Target, a GNAT family N-acetyltransferase: MILIEQITPHNVSAFKEVRLCALREAPYAFGSTYAREVQFDDAEWAKRLERWNGKRGVGFLAMDDSMGCGIAGSLLDESDATRAQLVSMWTAPTHRGRGVGRLLVNAVLDWGKDRNVRTLLLMVTSNNESAIRFYERLGFARTGRTEPYPNDPAQFEHEMSRQVG

Starting minibinder: MSRVQAAVKLYQSGMSAARYFNRIINMAESEEDVAVLEAFLSDLAAKGRLSEERAEEFMDELKDLNF

The predicted pose of the binder on its target:
């Protein structure tokens, strides 16, 4: 059974393990690297939890018993708190196609509803057709905006959005 | 030119400054990259794209990077 847990100081070790697995498995999806973050001390991990303290941001882990198999977070827009960005989305390869991503997105949507968020947004690279289809199945649609992708400037990202609630 | 130098040039005024900075801060690999990011933060704050408070928070994050 897959359960969704909010990231808090009480499960920081599970958050760290999932984050490091994601960085190792999908290095092009992140601006950071496994080599850099594996060396972070407790203070840096605590700083990362602070951005996800439930006020302006939140993080969730998907847990298969004691094994973290997915992560997603969300941050409120700094100028318009009715808008939030879905960030840090990752599902372990062993758990793909099993509804883990949908559970994580639903947890973010529920958090957003409780904070009067009306629109959940995300950025997805233009060549990631499977992620685009996944988000479309969850009710997201392209907004028409694009942004450069600094990890690979030959690529760009599509903005996608859906209503919360 | 470093990845950080290239990344700061990609910023466009319609983009969220805070979200973009969070994306690129971890590209830093040297003290020179940190200096580029500091200049970028100062420019964003001067142009009103980022509050002074937010820029200070990001400056503190830059001080904690290790190479």
């Amino acid at each position: 059974m897959i359960l969704i847990e909010q990231i808090t100081p009480h499960n920081v070790s599970a958050f760290k393990e999932v984050r490091l697995c994601a960085l190792r498995e999908a290095p092009y999806a992140f601006g950071s690297t496994y080599a850099r973050e594996v060396q972070f001390d407790d203070a840096e991990w605590a700083k990362r939890l602070e951005r996800w303290n439930g006020k302006r941001g939140v993080g969730f882990l998907a847990m298969d018993d004691s094994m973290g198999c997915g992560i997603a977070g969300s941050l409120l827009d700094e100028s318009d708190a009715t808008r939030a960005q879905l960030v840090s989305m990752w599902t372990a390869p062993t758990h793909r196609g099993r509804g883990v991503g949908r559970l994580l997105v639903n947890a973010v949507l529920d958090w957003g509803k409780d904070r009067n968020v009306r629109t959940l947004l995300l950025m997805v690279t233009s060549n990631n057709e499977s992620a685009i289809r996944f988000y479309e199945r969850l009710g997201f649609a392209r907004t028409g905006r694009t942004e450069p992708y600094p990890n690979d400037p030959a690529q760009f990202e599509h903005e996608m959005s859906r209503q919360v609630g | 030119m470093s990845r950080v130098q290239a990344a700061v040039k990609l910023y466009q005024s319609g983009m969220s400054a805070a979200r973009y900075f969070n994306r690129i801060i971890n590209m830093a690999e040297s003290e020179e990259d940190v200096a580029v990011l500091e200049a970028f933060l100062s420019d964003l704050a001067a142009k009103g794209r980022l509050s002074e408070e937010r820029a200070e928070e990001f400056m503190d994050e830059l001080k904690d990077l290790n190479f």

All structures and binding outcomes here are computer predictions, not measurements.

## Round 1

Q: What does D64L, in binder helix 4, do?

A: It is predicted to be harmless, and the parent stays. D64 forms a salt bridge with target K47 but sits near like-charged target E44. Leucine simply rests against K47, so losing both attraction and repulsion may even out.

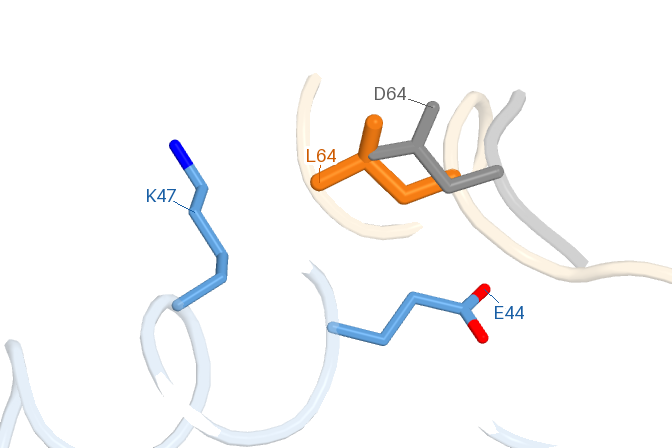
D64L beside target E44 and K47, with the old side chain gray, the new orange and target residues blue. In every panel, a dashed line is a polar contact in that particular model; the text counts only contacts that most of the models share.

## Round 2

Q: How do R19M and M27Q in helix 2 fare with R54A in helix 4?

A: The variant ranks far lower and is dropped. In the parent, R19 and R54 pair with target E147 and E78 respectively, while M27 touches target P150 and N151. The variant cannot be placed reliably, so lost charge pairing is only a possible cause.

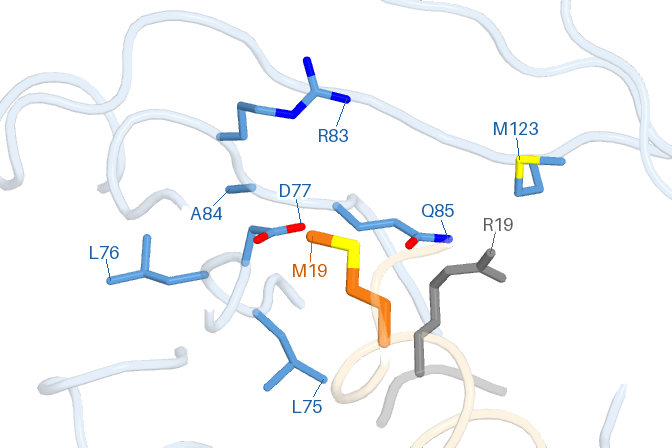
R19M among target residues including L75, Q85 and M123.

## Round 3

Q: What follows from R3K, N26H and R54M?

A: Predicted binding is about the same, and the parent stays. Binder K3 has no stable partner, H26 hydrogen-bonds to the backbone of target G31 and S32, and M54 gives up the salt bridge to target E78. That bridge seems dispensable, unless the new contacts compensate.

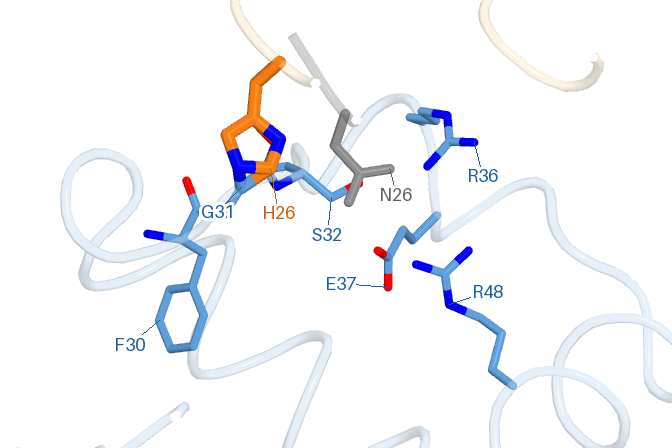
N26H with nearby target residues including G31, S32 and R36.

## Round 4

Q: How does N22Y, in helix 2, fare?

A: It is predicted to bind far more tightly and becomes the parent. Binder N22 has no lasting contact, whereas tyrosine lies against target R51 and L75. Its ring probably reaches nonpolar surface that the short asparagine misses. Binder R19 also gains a hydrogen bond to target Q85 and contact with target V87.

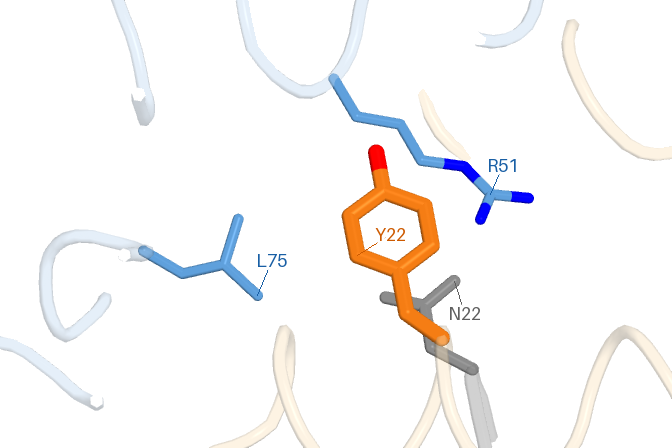
N22Y beside target R51 and L75.

## Round 5

Q: What do S16K, Y22L and R54K do together?

A: They are predicted to diminish binding greatly and are discarded. The parent's S16 touches target Q85, its Y22 target R51 and L75, and its R54 target R56 and E78. Losing the ring may matter, but there is no dependable structure to show it.

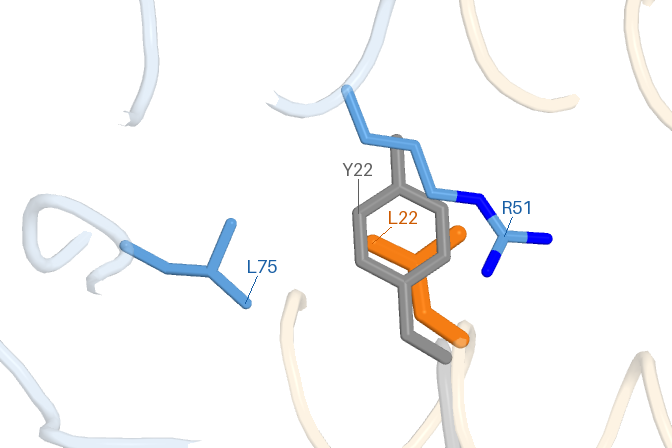
Y22L overlaid on the parent's pose, with target R51 and L75.

## Round 6

Q: What about S16Y alone, in the loop before helix 2?

A: It ranks far lower, so serine stays. Binder S16 sits against target Q85, and the variant's placement is uncertain. This spot may lack room for a large side chain, which would also fit the S16K variant.

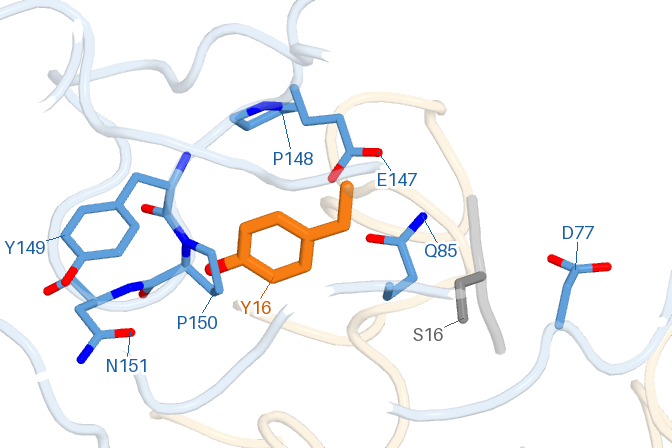
S16Y overlaid on the parent's pose, near target D77, Q85 and E147.

## Round 7

Q: How do Y20W, I25Y and N26D, all in helix 2, fare?

A: They are predicted to boost binding, and all three enter the parent. Binder W20 keeps the contact with target P150, and Y25 leans on target R48, where isoleucine only grazes the target. Binder D26 forms salt bridges with target R19 and R51 and a backbone hydrogen bond with target S32. Those arginines plausibly outweigh repulsion from target E37, though no single substitution can take the credit.

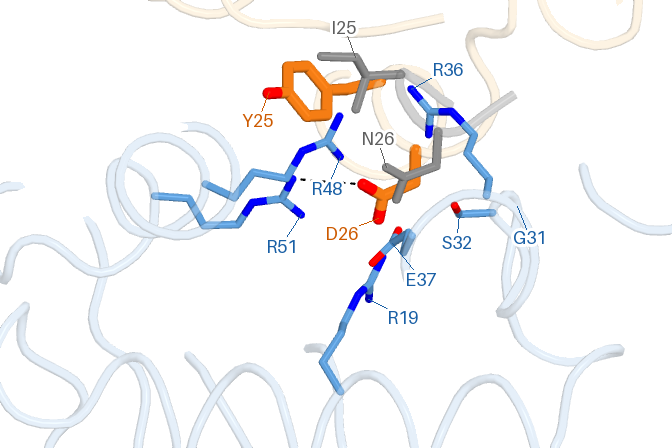
N26D and I25Y near target R19, S32, R48 and R51.

## Round 8

Q: What is the effect of Y22E, E61H and F67D?

A: Predicted binding is much weaker, and the parent stays. Binder E22 pairs with target R51 but loses the ring's packing, H61 leaves target E50, and D67 has no stable partner. A salt bridge may be a poor replacement for the aromatic contact.

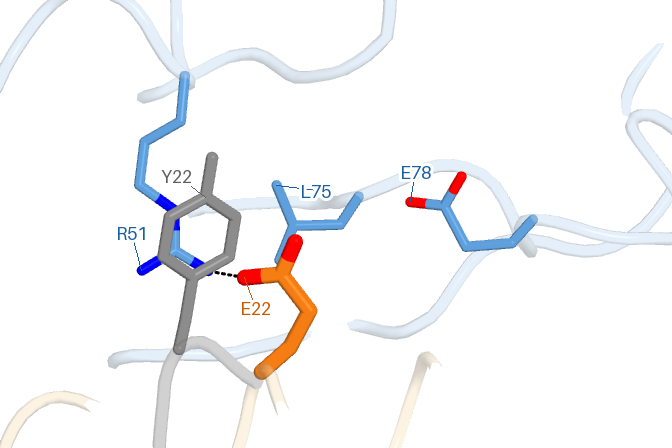
Y22E with target R51, L75 and E78.

## Round 9

Q: Where do R19E, R23M and Y25D leave the design?

A: It ranks far lower and is dropped. The parent's R19 and R23 pair with target E147 and E157, and its Y25 touches target R48. No reliable complex emerges, but removing two positive charges and adding a negative one beside these glutamates is probably unfavorable.

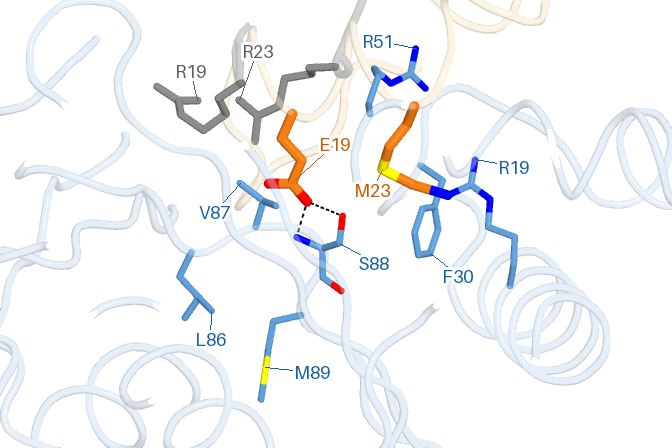
R19E and R23M with target residues including R19, R51 and V87.

## Round 10

Q: What does L10M, in helix 1, do?

A: The ranking barely moves, and leucine stays. Binder L10 covers target P148, P150 and P153, and methionine keeps the first two. Either nonpolar side chain seems to suit these prolines.

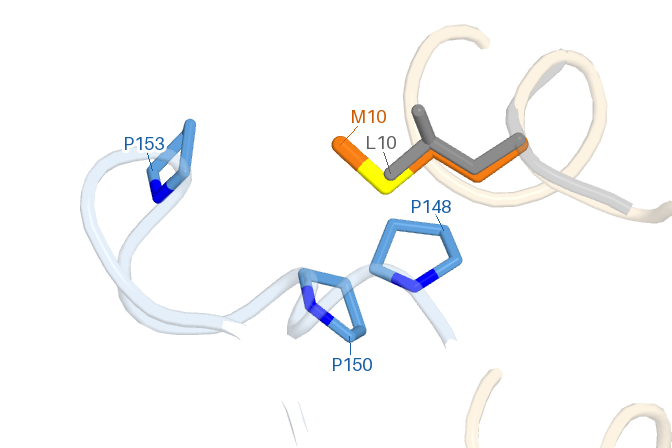
L10M beside target P148, P150 and P153.

## Round 11

Q: How do A18I, D26Y and F58W compare with the parent?

A: They are predicted to be harmful and are not kept. Binder I18 keeps target L75 but loses E78, and W58 meets target R51. Binder Y26 hydrogen-bonds to target R19 but forfeits both salt bridges, a loss the added packing may not repay.

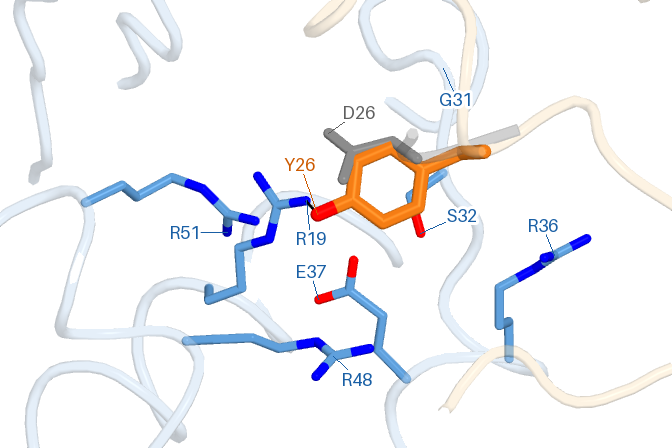
D26Y near target R19, G31, S32 and R51.

## Round 12

Q: What comes of D26E, M27N and R54H?

A: The variant is predicted to bind far more weakly, so the parent stays. Binder E26 pairs with target R19 but no longer R51, N27 loses target P150, and H54 loses target E78. Side-chain length may matter at position 26, though these losses cannot be separated.

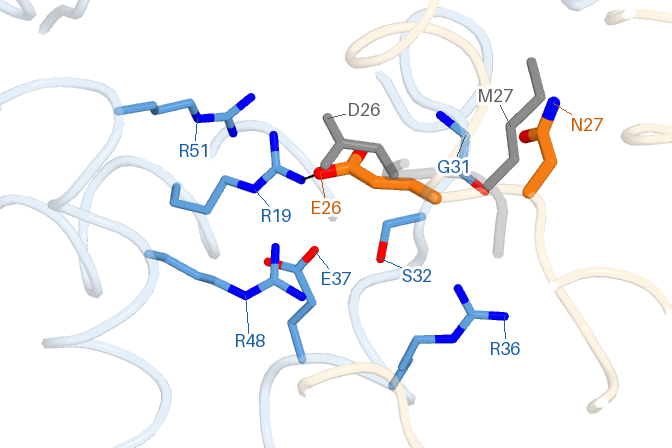
D26E and M27N near target R19, G31, S32 and R51.

## Round 13

Q: How do R3Q, R54E and N66P fare?

A: They rank far lower and are discarded. Binder Q3 and P66 lose hydrogen bonds to target G31 and E44 respectively, and binder E54 only brushes target E78. Since the R54M variant holds its rank, the lost hydrogen bonds or an acid near E78 may matter more than the missing salt bridge.

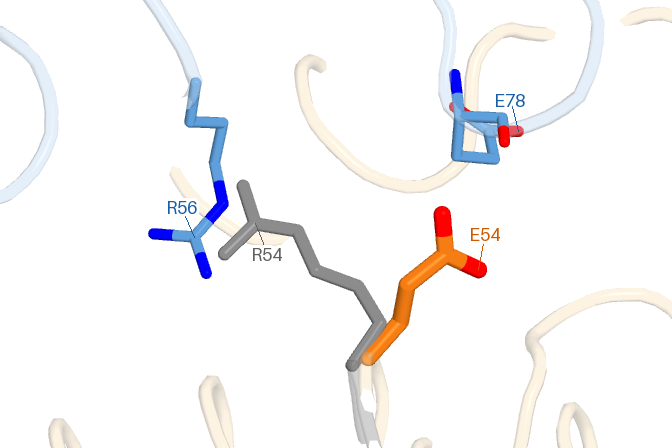
R54E beside target R56 and E78.

## Round 14

Q: What do A18R, D26L and R54K do?

A: They are predicted to be very harmful, and the parent stays. Leucine cannot replace binder D26's salt bridges, and arginine may crowd the spot where binder A18 meets target L75 and E78. Without a trustworthy structure, both explanations are tentative.

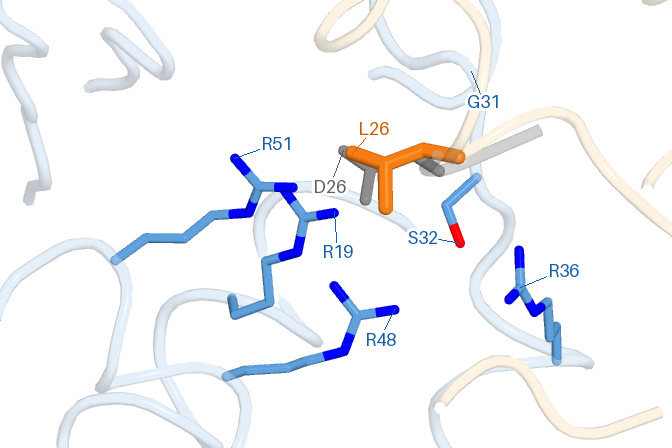
D26L near target R19, S32 and R51.

## Round 15

Q: What about A18S alone, in helix 2?

A: It is predicted to be harmless, but is not carried forward. Serine trades alanine's contact with target L75 for a hydrogen bond to target E78, apparently an even exchange between small side chains.

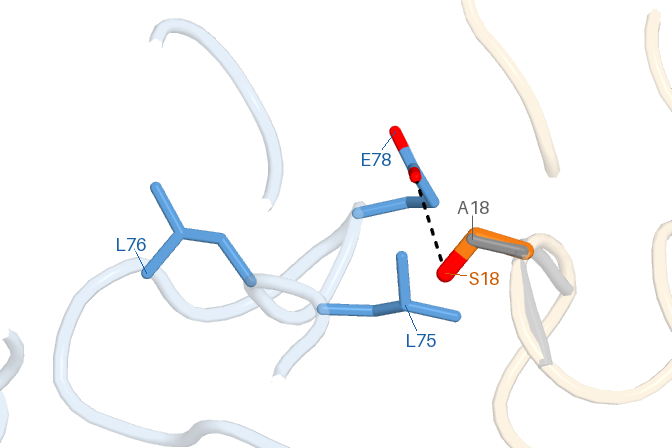
A18S with target L75, L76 and E78.

## Round 16

Q: What is the effect of L10K, Y22F and E57D?

A: They are predicted to diminish binding sharply and are dropped. Of the three target prolines, binder K10 keeps only P148. Binder F22 loses target L75, D26 loses its bridge to target R51, and position 57 still has no stable partner. A charge facing the prolines or the missing tyrosine hydroxyl could be responsible.

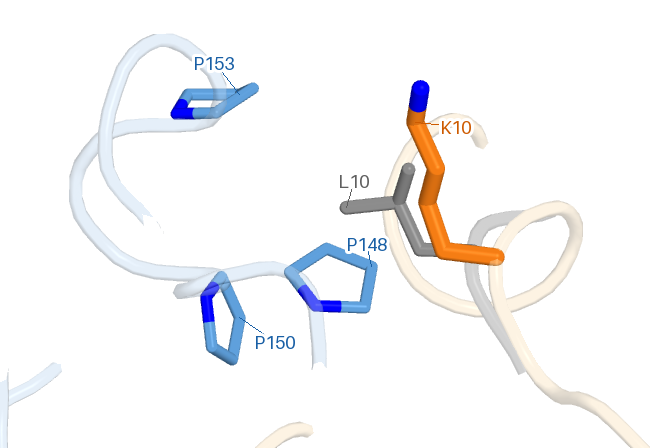
L10K beside target P148, P150 and P153.

## What the target wants

The best design comes from round 7, carries Y20W, N22Y, I25Y and N26D, and ranks far higher than the start.

Its sequence: MSRVQAAVKLYQSGMSAARWFYRIYDMAESEEDVAVLEAFLSDLAAKGRLSEERAEEFMDELKDLNF

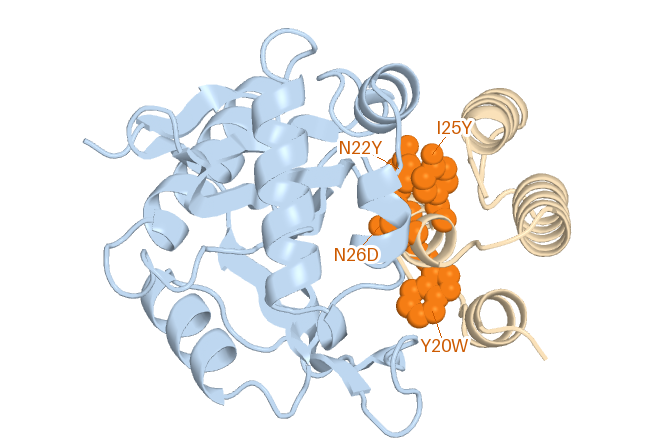
The final complex, with the target pale blue, the binder pale orange and substituted side chains as orange spheres.

The predictions favor an interface carried by binder helix 2. The clearest case is tyrosine at position 22, against target R51 and L75. Binder W20, Y25 and D26 are supported as a group: aromatic rings on target P150 and R48, and a short acid between target R19 and R51.

They also favor keeping binder R19 and R23 opposite target E147 and E157, and nonpolar side chains at binder positions 10 and 27 against the target's proline-rich loop, although this evidence comes mostly from combined substitutions. Small residues suit binder positions 16 and 18, while position 64 accepts leucine as well as aspartate.

The predictions argue most directly against bulk at binder position 16. Combinations that replace Y22 or D26, put lysine at 10, or place an acid at 19 or 54 also rank lower, sometimes despite gaining new contacts.